The target is the CID domain of human SR-related and CTD-associated factor 4. Its binding site is mostly helical, with a few loop residues alongside, and the binder is an 86-residue minibinder.

Target sequence: MDAVNAFNQELFSLMDMKPPISRAKMILITKAAIKAIKLYKHVVQIVEKFIKKCKPEYKVPGLYVIDSIVRQSRHQFGTDKDVFGPRFSKNITATFQYLYLCPSEDKSKIVRVLNLWQKNGVFKIEIIQPLLDMAAGTS

Starting binder: SPVREEERREYIEEIKELIKEVKELLKIANKEKDDEKLERLFEKLEAAFKRINELLPLIGGHEELKKEVNALNWAYFDVSFYFIYP

The site offers nonpolar surface around target Met26, Ile27 and Ile34, a polar stretch from Asp67 to Gln76, and positive charges including Arg23, Arg71, Arg112 and Lys119. The binder meets it with helices 2 and 3 and a short tail. All complexes here are computer models, and every binding outcome is a prediction drawn from them, not a measurement. Each step is made on, and compared with, the best design so far.

The first step, F77N in helix 3, is predicted to be harmful. Binder Phe77 rests against target Met26, Ile27 and Ser68, while asparagine exchanges these contacts for a hydrogen bond to target Gln72. That bond probably cannot make up for the lost nonpolar packing.

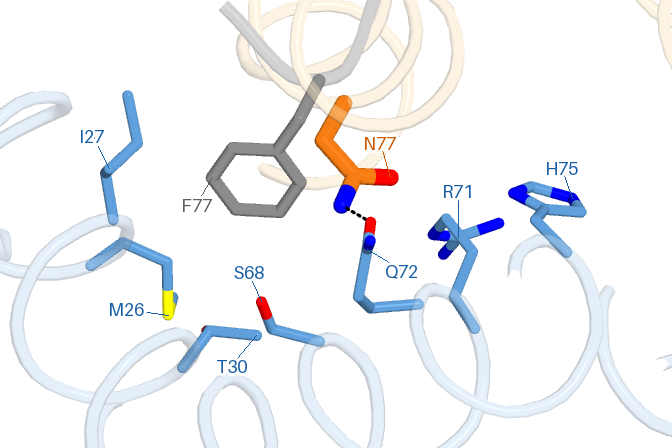
F77N beside target Met26, Ile27, Ser68 and Gln72, with the old side chain gray, the new one orange and target residues blue. Throughout, dashed lines are the polar contacts of just the one model drawn; a bond that most other predictions lack is treated as absent in the text.

One turn further along, F81Q also reduces predicted binding. The ring of binder Phe81 covers target Ser22, Arg23 and Met26. Glutamine reaches only Arg23, adding a hydrogen bond to its backbone, and seems a poor substitute for a broad aromatic face.

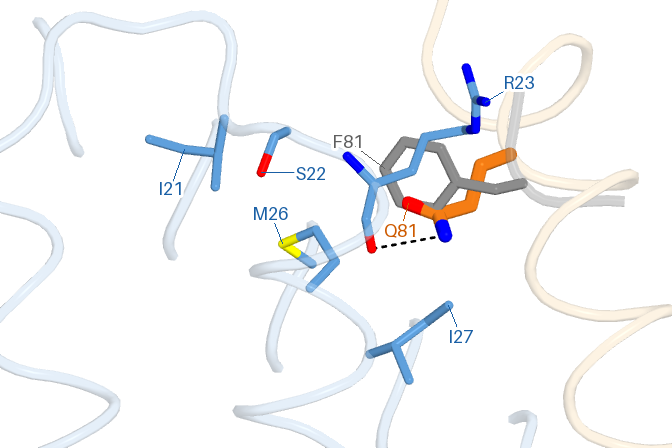
F81Q with target Ser22, Arg23 and Met26.

D78S, also in helix 3, is predicted to boost binding and is carried forward. Binder Asp78 forms a salt bridge with target Arg23 and lies against it and Ile27, whereas serine keeps only the backbone hydrogen bond to Arg23. Binder Asn73 gains a hydrogen bond to target Gln72, but the contacts do not clearly explain the improvement.

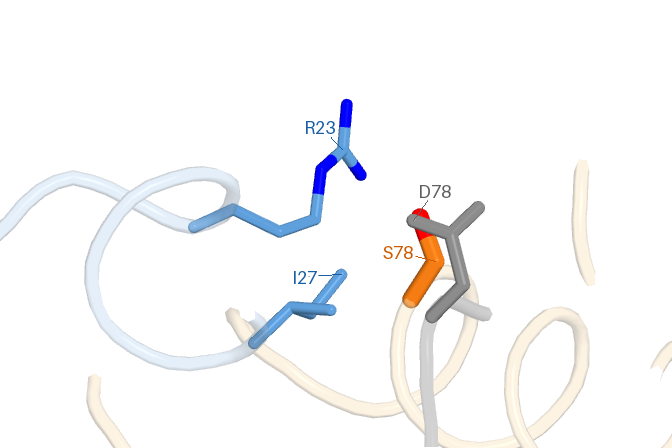
D78S with target Arg23 and Ile27.

The calculation strongly disfavors F81L. Leucine touches target Arg23 but misses Ser22 and Met26, and binder Ser78 loses its backbone bond to Arg23. Together with the glutamine result, this suggests that the position needs a ring's size and shape, and that nonpolar character alone is not enough.

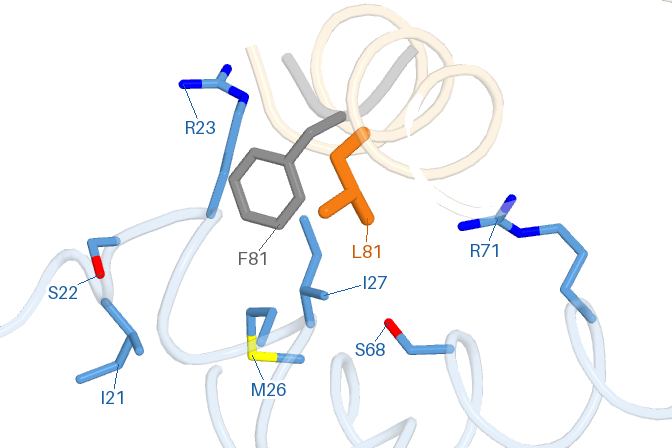
F81L with target Ser22, Arg23 and Met26.

With Y85W in the tail, the design is less likely to bind, by the model. Binder Tyr85 sits against target Tyr64 and Asp67, hydrogen bonding to Asp67 and the backbone of Ser68. Tryptophan spreads further, onto target Ser68 and Arg71, but loses the backbone bond, so the tyrosine hydroxyl may matter more than extra surface.

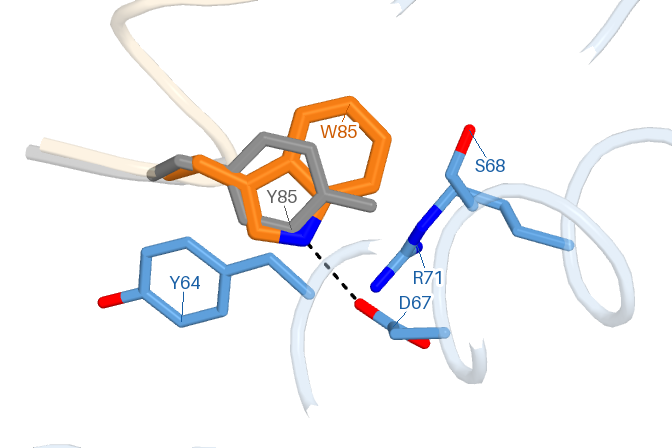
Y85W with target Tyr64, Asp67, Ser68 and Arg71.

P57N/F77M slightly improves predicted binding, and both mutations are kept. In helix 2, binder Pro57 has no lasting contact with the target, and asparagine only grazes target Lys81. Binder Met77 retains the packing on target Met26 and Ile27 and trades Ser68 for Thr30. A flexible nonpolar chain plausibly suits this patch, and removing a proline may steady the helix, but their effects cannot be separated.

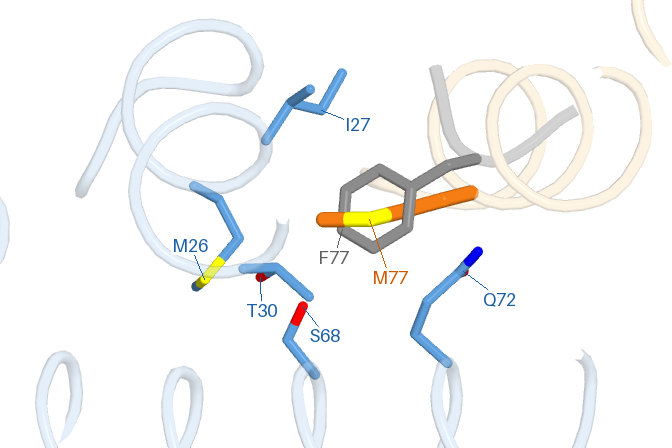
F77M with target Met26, Ile27, Thr30 and Ser68.

W74N, in helix 3, is predicted to diminish binding sharply. Binder Trp74 spans target Thr30, Lys31, Ile34 and Gln72, while asparagine merely brushes Gln72. The small polar side chain presumably leaves most of that surface uncovered.

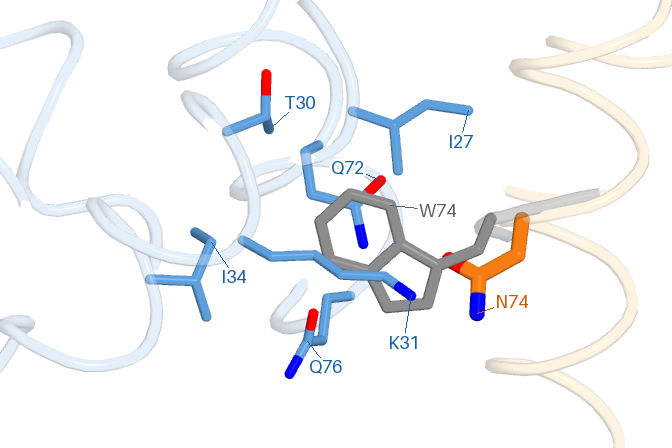
W74N with target Thr30, Lys31, Ile34 and Gln72.

For E46R/S78A, predicted binding is greatly reduced. Binder Glu46, in helix 2, touches and hydrogen bonds to target His75, whereas arginine bonds to target Asn120. Binder Ala78 loses serine's backbone bond to target Arg23, and binder Asn53 and Lys66 lose their bonds to the target backbone. The combined losses may explain the drop, though neither mutation can be singled out.

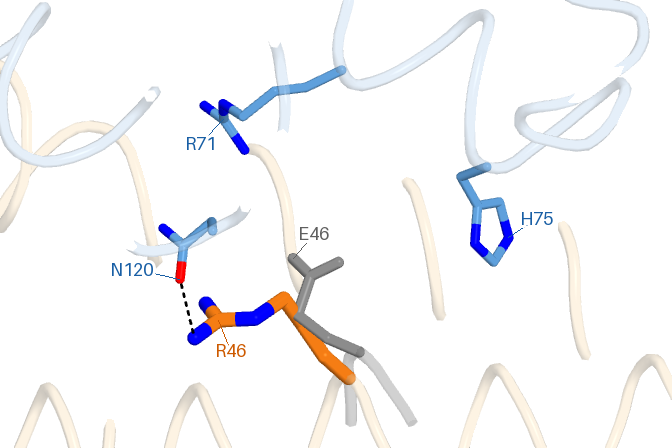
E46R with target Arg71, His75 and Asn120.

W74Y/I84Y is disfavored by the calculation. Binder Tyr74 keeps tryptophan's contacts with target Lys31 and Gln72 but not those with Thr30 and Ile34. At the end of helix 3, binder Tyr84 lies against target Arg71 as isoleucine does and adds a backbone bond to target Arg112. Lost coverage at position 74 is a plausible cause, but position 84 may contribute.

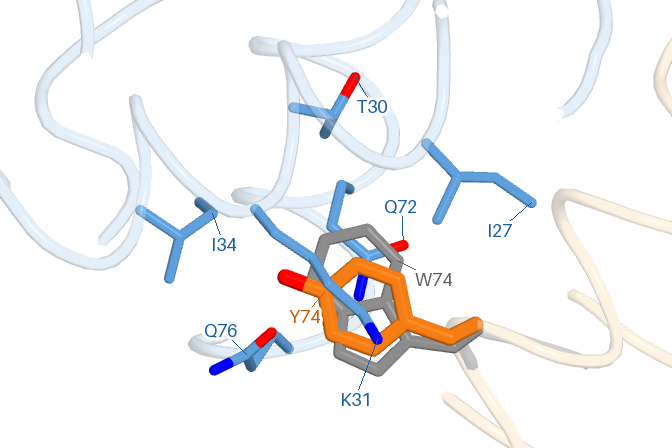
W74Y with target Thr30, Lys31, Ile34 and Gln72.

E46R/N73A is predicted to be helpful and gives the best design so far. Binder Arg46 again leaves target His75 for Asn120, close to the like charge of Arg71. In helix 3, binder Ala73 keeps asparagine's contact with target His75 but not with Gln76, which now hydrogen bonds to binder Trp74. Binder Met77 shifts from target Met26, Ile27 and Thr30 to Ser68. Since E46R appears in both a favored and a disfavored pair, its partner probably matters, and alanine at 73 may give its neighbors room to settle.

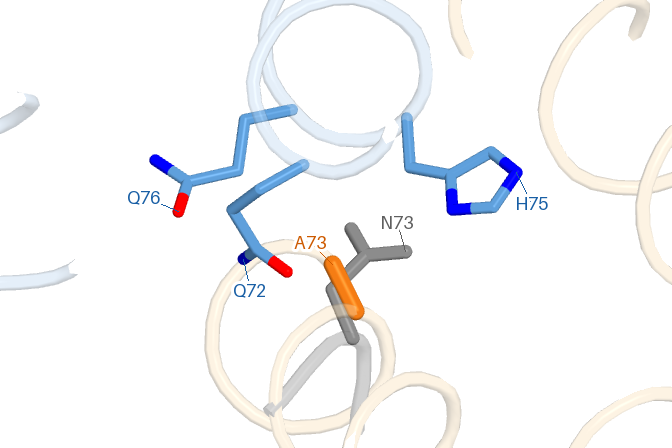
N73A with target Gln72, His75 and Gln76.

W74L is predicted to be slightly harmful. Leucine still meets target Lys31 and Gln72 but gives up Thr30, Ile34 and the hydrogen bond to Gln76. Binder Met77 returns to target Ile27 and Thr30, which may soften the loss.

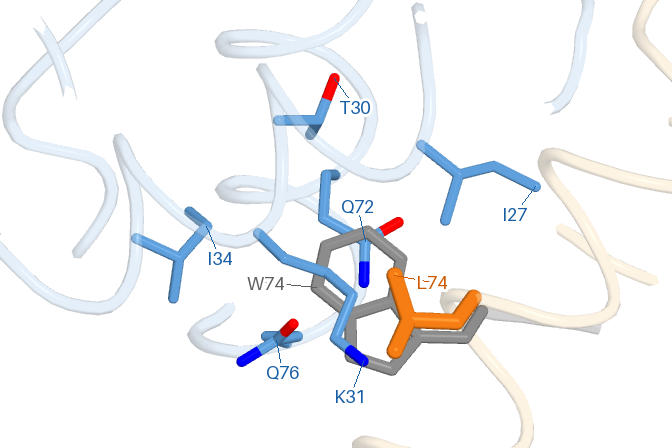
W74L with target Thr30, Lys31, Ile34, Gln72 and Gln76.

K66V, early in helix 3, leaves predicted binding essentially unchanged and is not kept. Binder Lys66 hydrogen bonds to the backbone of target Gln76, while valine makes no consistent contact. That bond may be dispensable, or offset by a new one from binder Asn53 to the backbone of target Gly78.

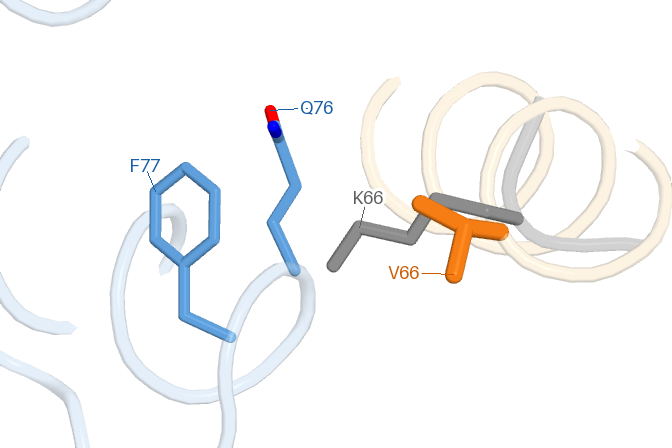
K66V with target Gln76 and Phe77.

The calculation slightly favors R46D, which is carried forward. Aspartate gives up target Asn120 and restores the hydrogen bond to target His75, while binder Glu43 gains a salt bridge to target Lys119. Removing a positive charge from beside target Arg71 probably helps too.

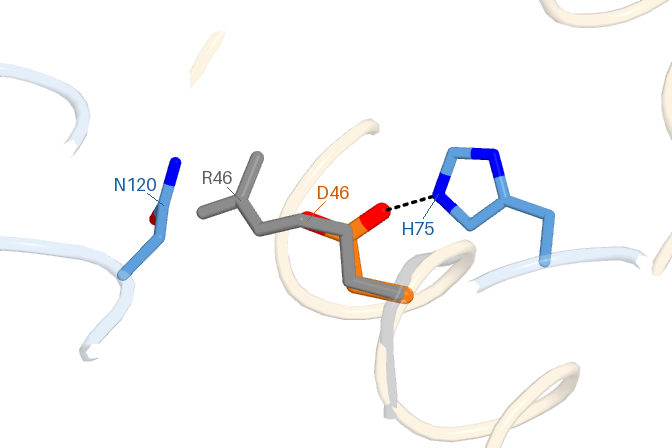
R46D with target His75 and Asn120.

F81W is predicted to be harmless but no improvement, so binder Phe81 stays. Tryptophan holds on to target Arg23 and Met26, loses Ser22 and adds Ile27 and Ser68. This fits the idea that the position needs an aromatic ring able to reach Met26.

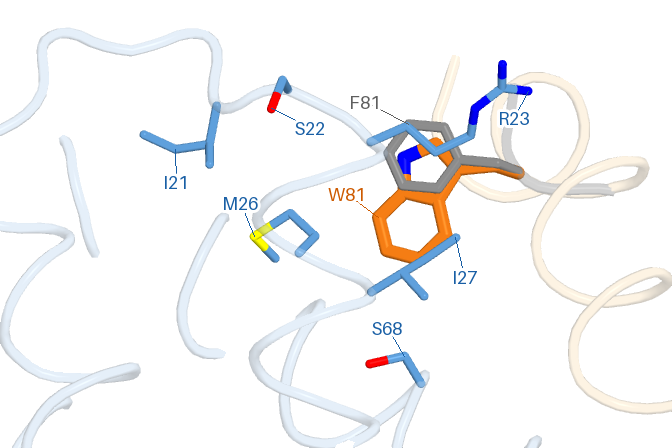
F81W with target Arg23, Met26, Ile27 and Ser68.

The best design overall carries E46D/P57N/N73A/F77M/D78S. By the model, it is far more likely to bind than the starting design, and its interface is predicted with confidence.

Final binder: SPVREEERREYIEEIKELIKEVKELLKIANKEKDDEKLERLFEKLDAAFKRINELLNLIGGHEELKKEVNALAWAYMSVSFYFIYP

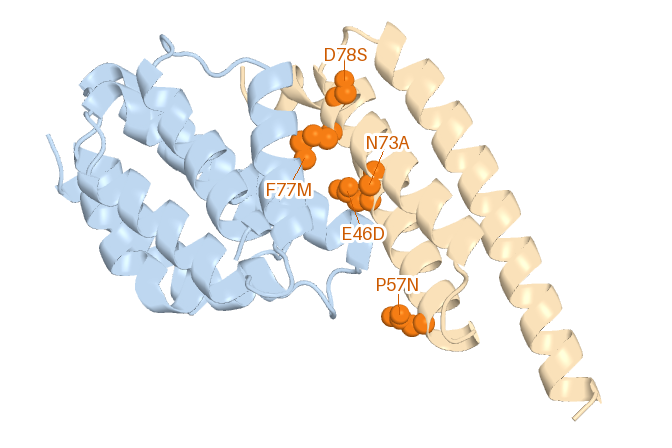
The final complex, with the target pale blue, the binder pale orange and side chains that differ from the start as orange spheres.

Against this target, the predictions favor an interface carried by aromatic side chains. These are binder Trp74 across target Thr30, Lys31, Ile34 and Gln72, phenylalanine or tryptophan at binder position 81 against target Arg23 and Met26, and binder Tyr85 bonded to target Asp67 and Ser68. On the binder, they also favor phenylalanine or methionine at 77, serine over aspartate at 78 and, slightly, aspartate over arginine at 46, near target His75 and Arg71. Binder Ala73 and Asn57 are supported only as members of pairs.

The calculation argues against smaller side chains at binder positions 74 and 81, asparagine at 77 and tryptophan at 85. In these models, a new hydrogen bond at 77 or 81 does not compensate for the packing it replaces.